Mutations in an antibody Fv modelled against ribosomal protein uL13

Target, large ribosomal subunit protein uL13 (residues unprefixed): MKIIDGKNAVLGRLASYAAKEALKGEDIVILNCEQVIITGNKRDIRETFESKRRRVGSGQKGPKHSRTADKIVKRTIRGMLPNHRKGRGKIALKKINCFIGIPKEFEKRKKISGKREKKTKFISVKEISK

Starting Fv (heavy chain H: and light chain L:, each numbered sequentially): VH: QVQLVQSGAEVKKPGASVKVSCKASGYTFTKYLIQWVRQAPGQGLEWMGEIFPLFGETEYTENFKDRVTMTRDTSTSTVYMELSSLRSEDTAVYYCARQDLSKGGYLTFDVWGQGTLVTVSS VL: DIQMTQSPSSLSASVGDRVTITCGASENIGDDLNWYQQKPGKAPKLLIYGADNLEDGVPSRFSGSGSGTDFTLTISSLQPEDFATYYCQNTKLFPWTFGQGTKVEIK

A model of the two together, with the target as the first chain:
Amino acid sequence: MKIIDGKNAVLGRLASYAAKEALKGEDIVILNCEQVIITGNKRDIRETFESKRRRVGSGQKGPKHSRTADKIVKRTIRGMLPNHRKGRGKIALKKINCFIGIPKEFEKRKKISGKREKKTKFISVKEISK
Amino acid sequence: QVQLVQSGAEVKKPGASVKVSCKASGYTFTKYLIQWVRQAPGQGLEWMGEIFPLFGETEYTENFKDRVTMTRDTSTSTVYMELSSLRSEDTAVYYCARQDLSKGGYLTFDVWGQGTLVTVSS
Amino acid sequence: DIQMTQSPSSLSASVGDRVTITCGASENIGDDLNWYQQKPGKAPKLLIYGADNLEDGVPSRFSGSGSGTDFTLTISSLQPEDFATYYCQNTKLFPWTFGQGTKVEIK
């Protein structure tokens, strides 16, 4: 099991690492998913995310809040798996557990830092999830 | 069939910029990271950076982070690499390649573009 | 960054010879190592992934071995079409660094 602190981790790199390790059979926990970052042009990133919402359709705005930070991170990882519904991809997806903040069971566990040392333009998953 | 097709050769003067395109076909464009690698004449392969087309998220090596910009257009399934403030040592063939994880989780560059020669001469 | 060092930088061999190329990593990369073949004027081609797994369509005379920091590419019986430059690549940790290459020349 590898427990990753998502604080200031770059989403695409974090997701690629998690997908890779889960396909190799490792259990993966990602904490602080709301503090994961997406590097690049903020406006372009926001427009991309808003475009995905609009494609879901106008009648789906009810009490469904499917865009929480943990689900955004897990869905990004899912998109990198070969087939998340069958075979190795399904097995790998089950090994990936994403969390907002740090659940009590992981507070005292050893964590791998996902932190990026140098910053460029970015937006947090928290900002996208709202 | 999975393919990456790059734009044609370019000749530039020092201080100019170049923008190389890489058009993907035969697969789900937003599912795979695209890598950029260059090769100076008679030299080895140098990894430059990567782009995740889903969000346009990028990562660059330290050597290029101040001069390189990678973008994408999801409507045309195309990524772009722009290198600014060109110098003679930037003369190289520039490749795009697809990152694949389907082989047991091993990370590979499984499909490569044909390469784009950029010549920087005074 | 993980540095990848290949040896030799070039070699000449006859058809039928056994050829061995080595790649050393500056730190432990487990089995996260690829080998690529590049012929003149062509893009690199994936040959071996995960240190010892042969890519589909690659002849069985190619094999890889090693883990940790020391890796070997072997061509058991060199063929004329094996004239190329061979690169190892780290895929354990970003950045995805390449070795400097080994040029194989056929006599």

All structures and all effects on binding described here were predicted by computation, and none was measured.

(1) H:L33M/H:G105Y was strongly disfavored by the calculation relative to the starting design, which remained the baseline. H:Leu33 in CDR-H1 had only grazed Met80, and H:Gly105 in CDR-H3 had lain at the edge of a helical surface formed by Lys20, Leu23 and Lys24. The mutant could not be placed reliably on the target. Replacing glycine with tyrosine adds bulk and restricts the backbone, which may have disturbed the loop, but the effects of the two mutations could not be separated.

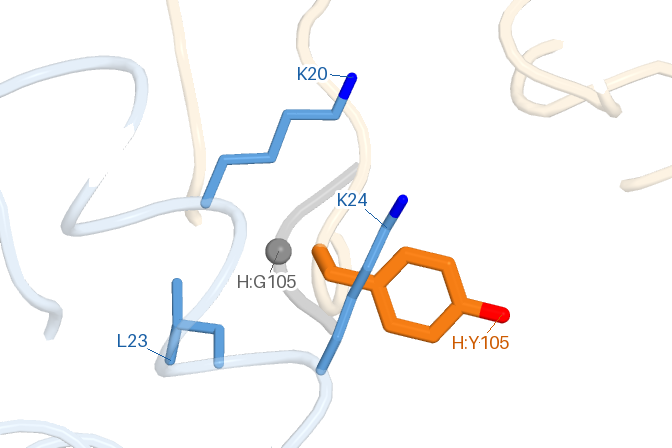
H:G105Y beside target Lys20, Leu23 and Lys24, with the old side chain gray, the new one orange and target residues blue. The close-ups each come from a single predicted structure, whose polar contacts are dashed; the text counts only contacts that most of the models share.

(2) H:T58N/H:G104Y was predicted to be neutral and was not kept. Position H:58 in CDR-H2 hydrogen-bonded to Thr39 through its backbone before and after, which probably explains its tolerance of a new side chain. In CDR-H3, H:Tyr104 rested against Arg88, which the glycine had only skirted. H:Phe55 also gained contact with Ile45, but H:Lys31 lost its contacts with Met80 and Pro82, and the salt bridge from H:Glu50 to Arg13 disappeared. These gains and losses may have cancelled.

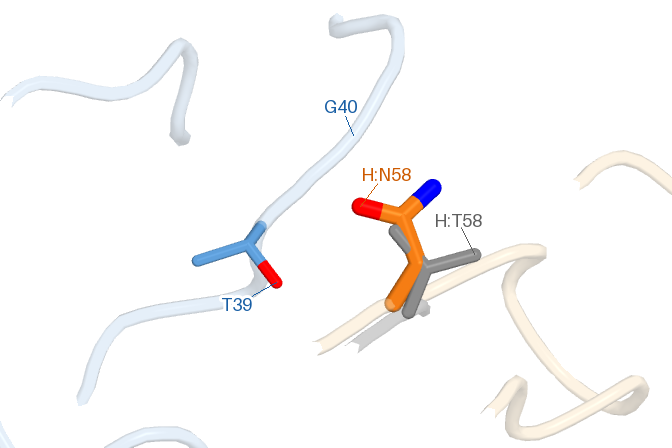
H:T58N with target Thr39 and Gly40.

(3) H:E50Q/H:L101I gave a large predicted loss, leaving the baseline unchanged. H:Glu50 in CDR-H2 had formed a salt bridge with Arg13, while H:Leu101 in CDR-H3 had sat loosely over Ser16, Ala19, Lys20, Leu23 and Met80. No dependable complex was obtained for the mutant. Glutamine retains the shape of glutamate without its charge, so weaker pairing with Arg13 was a plausible cause, although this mutation was not tested alone.

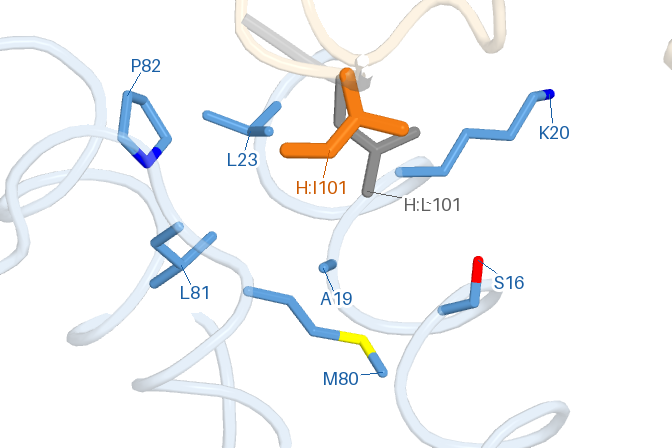
H:L101I, laid onto the earlier design's pose, among target Ser16, Ala19, Lys20, Leu23, Met80, Leu81 and Pro82.

(4) H:E57S/H:G105Y was much less likely to bind, by the model, and was discarded. H:Glu57 in CDR-H2 had lain along Val10, Ile38 and Thr39 and hydrogen-bonded to the backbone of Leu11 and Gly12. Serine is probably too short to span that distance. However, the mutant's position on the target was uncertain, and it shared H:Tyr105 with candidate 1, so either mutation could have been responsible.

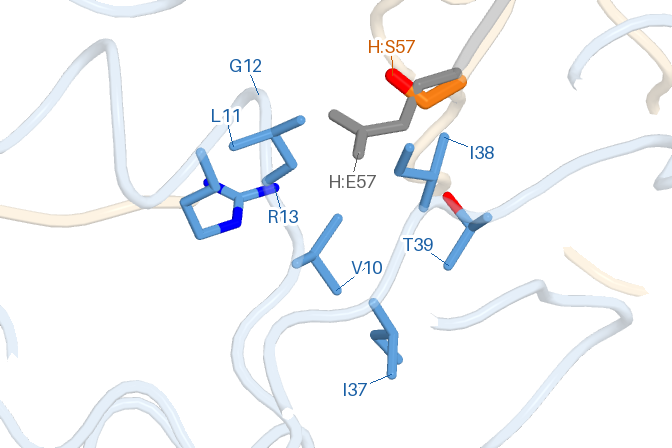
H:E57S, laid onto the earlier design's pose, near target Val10 to Arg13 and Ile37 to Thr39.

(5) H:L101I/L:P95L was favored by the calculation and became the baseline. Where the leucine had made only glancing contact, H:Ile101 nestled against Ala19, Lys20, Leu23 and Met80. Its branched side chain appeared to suit this largely nonpolar patch, which includes the aliphatic stem of the lysine. L:Leu95 in CDR-L3 brushed Arg13, whereas the proline had made no lasting contact. H:Glu50, H:Leu107 and L:Phe94 gained close contacts with Arg13, Lys20 and Tyr17, respectively, while H:Lys31 lost its hydrogen bond to the Pro82 backbone. The predicted gain belonged to the pair, but the tolerance of isoleucine here pointed to H:E50Q as the likelier liability in candidate 3.

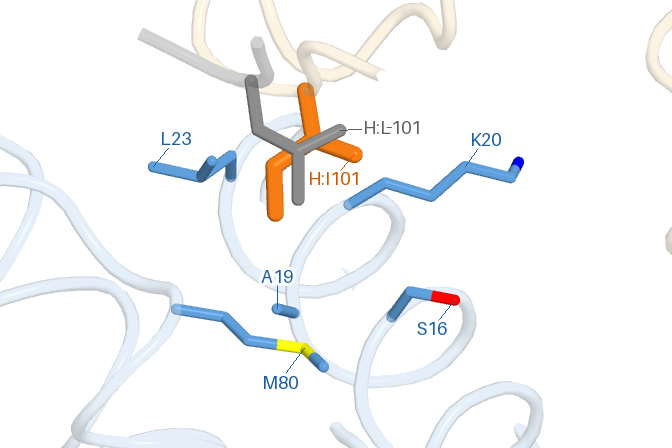
H:L101I with target Ser16, Ala19, Lys20, Leu23 and Met80.

(6) H:L33S/H:Y106F was predicted to be deleterious and was dropped. H:Ser33 no longer reached Gly12 or Met80, both lightly touched by the leucine. In CDR-H3, H:Phe106 lay against Lys24 as the tyrosine had. CDR-H2 lost the close contact of H:Glu50 with Arg13, that of H:Phe52 with Thr76, and the main-chain hydrogen bond between H:Thr58 and Thr39. It gained a contact from H:Leu54 to Lys52 and a salt bridge from H:Glu59 to Lys118. One reading was that H:Leu33 helped to support the neighboring loop, though a role for the missing tyrosine hydroxyl could not be excluded.

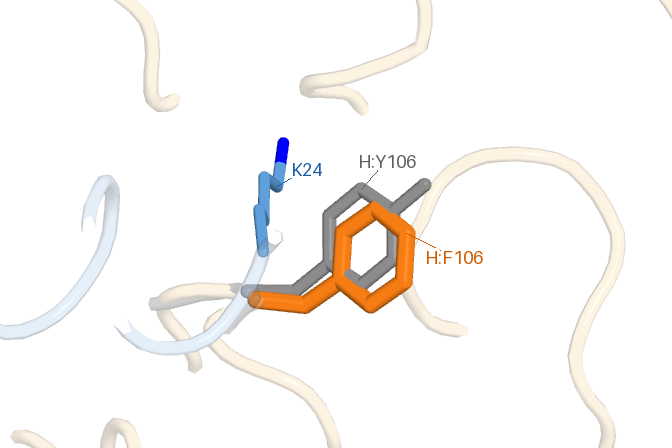
H:Y106F beside target Lys24.

(7) H:F52L/H:G104E was disfavored by the calculation, and the baseline stood. The ring of H:Phe52 in CDR-H2 had covered Gly12, Thr76 and Met80, but leucine retained only Met80. A flat aromatic ring can lie close to a helix where glycine leaves room, so the smaller side chain probably filled this site less well. H:Glu104 stayed on the fringe of Leu23, Lys24 and Arg88 and formed no salt bridge despite the nearby positive charges. A like-charge approach between H:Lys65 and Lys118 was relieved, evidently without making up the difference.

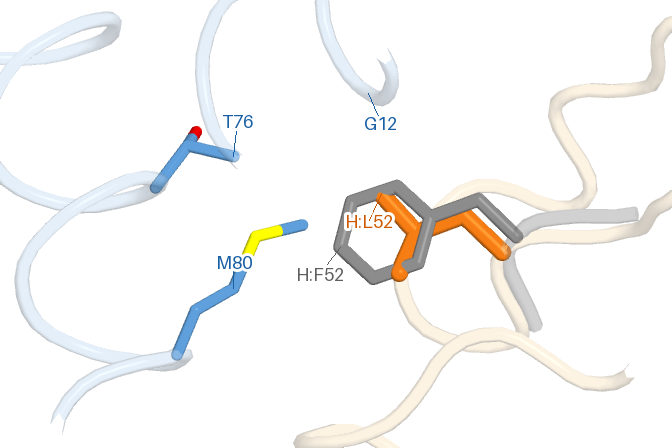
H:F52L with target Gly12, Thr76 and Met80.

(8) H:E57Y alone produced a large predicted loss and was rejected. The glutamate had fitted among Val10, Leu11, Ile38 and Thr39 while accepting hydrogen bonds from the backbone of Leu11 and Gly12. With tyrosine, the model found no convincing binding arrangement. The site appeared to need a slender side chain with a polar tip, and a bulky, rigid ring probably could not reproduce that geometry.

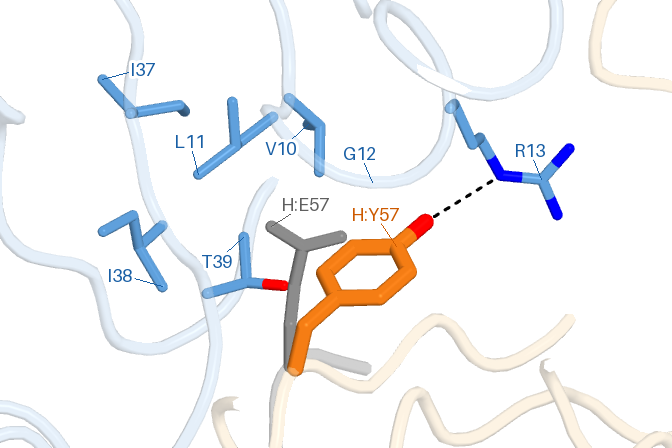
H:E57Y near target Val10 to Arg13 and Ile37 to Thr39.

(9) H:I101D/H:L107Y was predicted to be strongly deleterious and was not carried forward. H:Asp101 touched and hydrogen-bonded to Ser16 but gave up the isoleucine's packing against Ala19, Lys20, Leu23 and Met80. Also in CDR-H3, H:Tyr107 kept the leucine's contact with Lys20 and extended to Ser16. H:Lys31 lost Met80 and its hydrogen bond to the Leu81 backbone, and H:Glu50 fitted less closely against Arg13. Putting a carboxylate beside a nonpolar patch seemed the likelier cost, since a hydrogen bond may not repay the loss of hydration and packing.

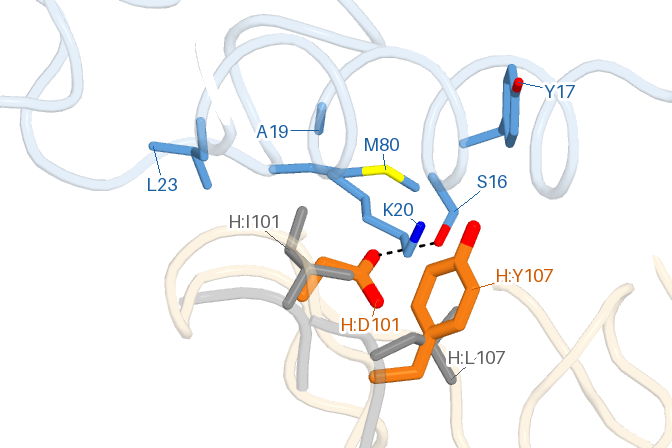
H:I101D/H:L107Y with target Ser16, Tyr17, Ala19, Lys20, Leu23 and Met80.

(10) H:S102Q/L:L93I left predicted binding essentially unchanged, so the baseline was retained. H:Gln102 in CDR-H3 preserved the serine's backbone hydrogen bond to Arg88 and added contact with Pro82. In CDR-L3, L:Ile93 closed onto Tyr17, which the leucine had only brushed, while L:Phe94 exchanged Tyr17 for Gly114. The light-chain contacts thus appeared to be mostly redistributed, and the added contact with Pro82 brought no evident benefit.

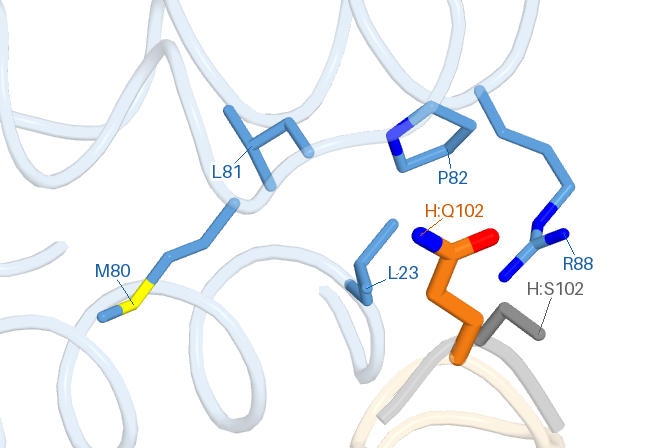
H:S102Q with target Leu23, Met80, Leu81, Pro82 and Arg88.

(11) H:L107Y alone was predicted to be beneficial and was adopted as the baseline. The leucine had rested only against Lys20. Tyrosine lay across both Ser16 and Lys20 and hydrogen-bonded to the backbone of Tyr17, so a broad ring with a polar tip seemed well matched to this helix face. Because this design differed from candidate 9 only at H:101, the large predicted loss there could now be assigned to the aspartate.

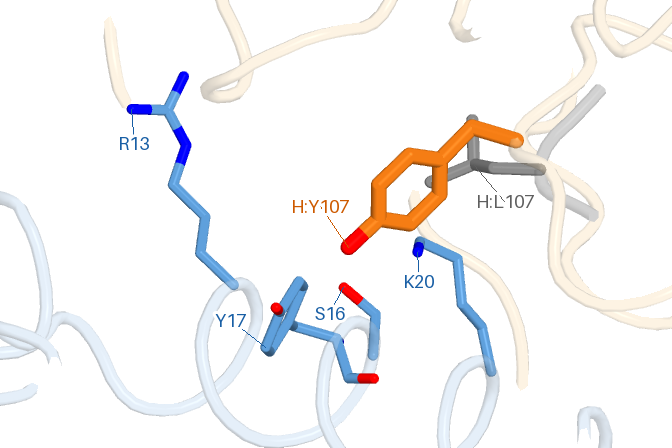
H:L107Y with target Arg13, Ser16, Tyr17 and Lys20.

(12) H:E57Q/H:T58Q was neither favored nor disfavored by the calculation and was set aside. H:Gln57 kept the glutamate's contacts with Val10, Ile38 and Thr39 and the hydrogen bond to the Gly12 backbone, losing the one to Leu11. H:Gln58 preserved the backbone hydrogen bonding to Thr39 on the target's strand. Together with the serine and tyrosine variants, this suggested that length and a polar tip mattered more than charge at H:57.

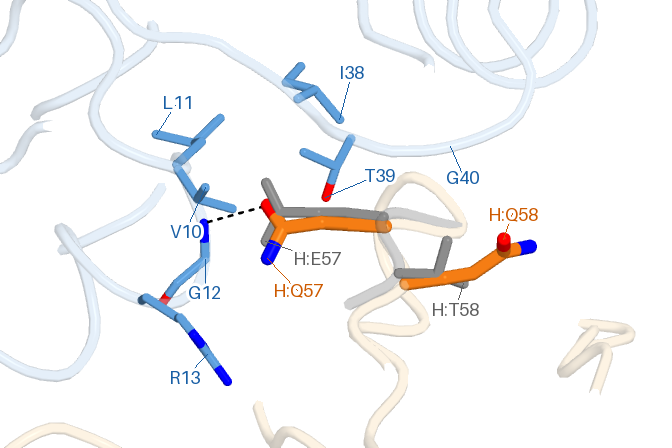
H:E57Q/H:T58Q with target Val10 to Arg13 and Ile38 to Gly40.

(13) H:G105Y/H:Y107L was far less likely to bind, by the model, and the baseline was kept. H:Tyr105 pressed against Lys20, Leu23 and Lys24, a surface that glycine had scarcely reached. Reverting H:107 to leucine removed the contact with Ser16 and the hydrogen bond to Tyr17. New hydrogen bonds from H:Gln99 to Ser16 and from the H:Gly104 backbone to Arg88, and a salt bridge from L:Asp32 to Lys20, did not compensate. The reversion undid a predicted gain, but H:Tyr105 probably contributed too, since every candidate carrying it suffered a large predicted loss. Its own contacts did not reveal why.

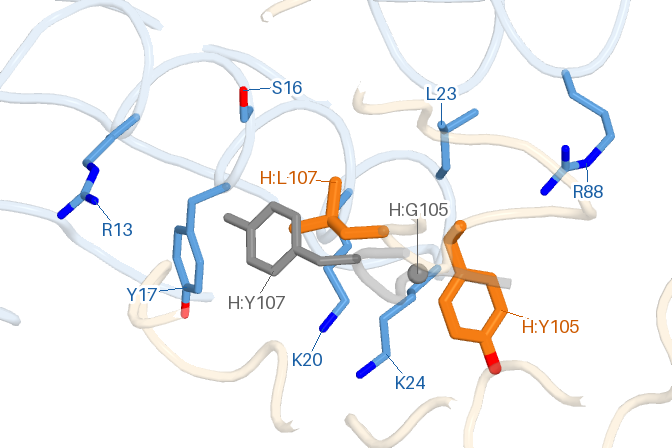
H:G105Y/H:Y107L with target Arg13, Ser16, Tyr17, Lys20, Leu23, Lys24 and Arg88.

(14) H:L33W was strongly disfavored by the calculation and was not retained. Tryptophan made close contact with Gly12 and Arg13, whereas leucine had only grazed Gly12 and Met80. H:Gln99 gained a hydrogen bond to Ser16, and H:Ile101 gained contact with Leu23. However, H:Phe52 lost Thr76, H:Thr58 lost its main-chain hydrogen bond with Thr39, and the L:Phe94 backbone no longer bonded to Arg13. The same H:Phe52 and H:Thr58 contacts had been lost in the candidate carrying H:Ser33, suggesting that either a larger or a smaller residue here unsettled CDR-H2.

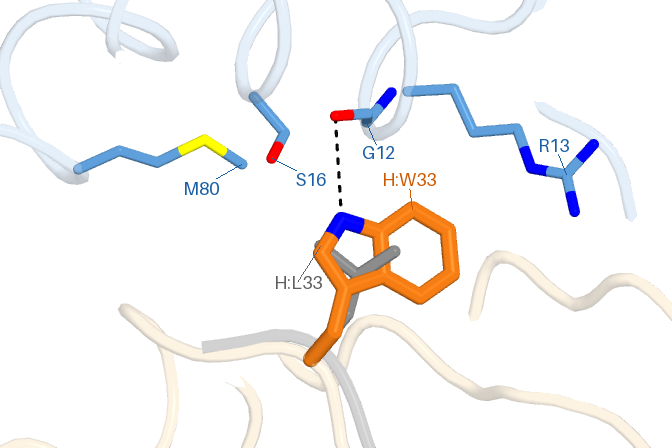
H:L33W with target Gly12, Arg13, Ser16 and Met80.

(15) H:G56T/L:L93H gave a predicted gain and became the baseline. H:Gly56 in CDR-H2 had only skimmed Thr39, and threonine extended this light contact to Gly40, Ile45 and Thr48. Neither leucine nor histidine at L:93 engaged the target consistently. H:Glu59 gained contact with Thr39, hinting at a closer fit of CDR-H2 along the strand. These small changes did not fully explain the result, and neither mutation could be credited alone.

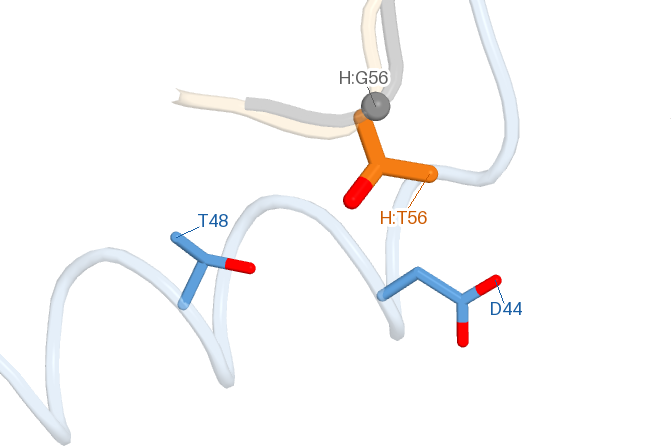
H:G56T near target Asp44 and Thr48.

Candidate 15 was the best design overall and carried H:G56T/H:L101I/H:L107Y/L:L93H/L:P95L. Its interface was modelled with confidence, and it represented a large predicted gain over the starting design.

Final Fv: VH: QVQLVQSGAEVKKPGASVKVSCKASGYTFTKYLIQWVRQAPGQGLEWMGEIFPLFTETEYTENFKDRVTMTRDTSTSTVYMELSSLRSEDTAVYYCARQDISKGGYYTFDVWGQGTLVTVSS VL: DIQMTQSPSSLSASVGDRVTITCGASENIGDDLNWYQQKPGKAPKLLIYGADNLEDGVPSRFSGSGSGTDFTLTISSLQPEDFATYYCQNTKHFLWTFGQGTKVEIK

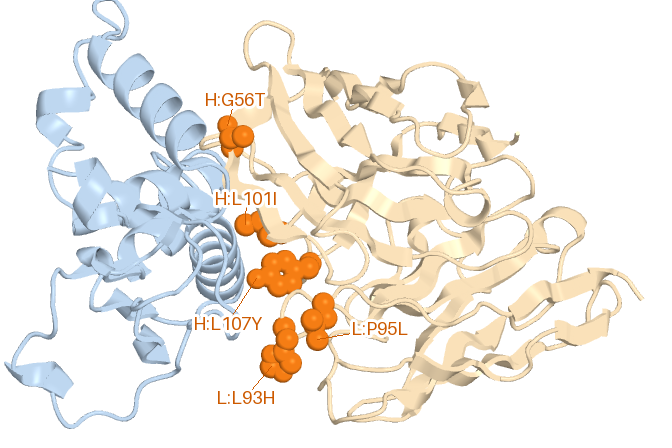
The whole final complex, with the target pale blue, the binder pale orange and side chains that differ from the start shown as orange spheres.

The predictions favored an interface carried mainly by CDR-H2 and CDR-H3. In CDR-H2, they favored aromatic rings at H:52, over Gly12, Thr76 and Met80, and a long, slender polar side chain at H:57, reaching the backbone at Leu11 and Gly12. H:Phe55, which was never varied, covered Leu11, Ile38 and Phe49. Position H:58 bonded to Thr39 through its backbone and tolerated other polar side chains. H:Glu50, H:Glu59 and H:Glu62 paired with Arg13, Arg116 and Lys118, respectively, and L:Phe94 also engaged Arg13. In CDR-H3, the predictions favored a branched nonpolar residue at H:101, against Ala19 and Lys20, and tyrosine at H:107, across Ser16 and Lys20 with a hydrogen bond to Tyr17.

The clearest mutations to avoid, by the model, were tryptophan at H:33, tyrosine at H:57 and aspartate at H:101. Paired mutations also argued, less directly, for keeping H:Leu33, H:Glu50, H:Phe52 and H:Gly105. Added contact was predicted to help when the surrounding packing and backbone hydrogen bonds were largely preserved.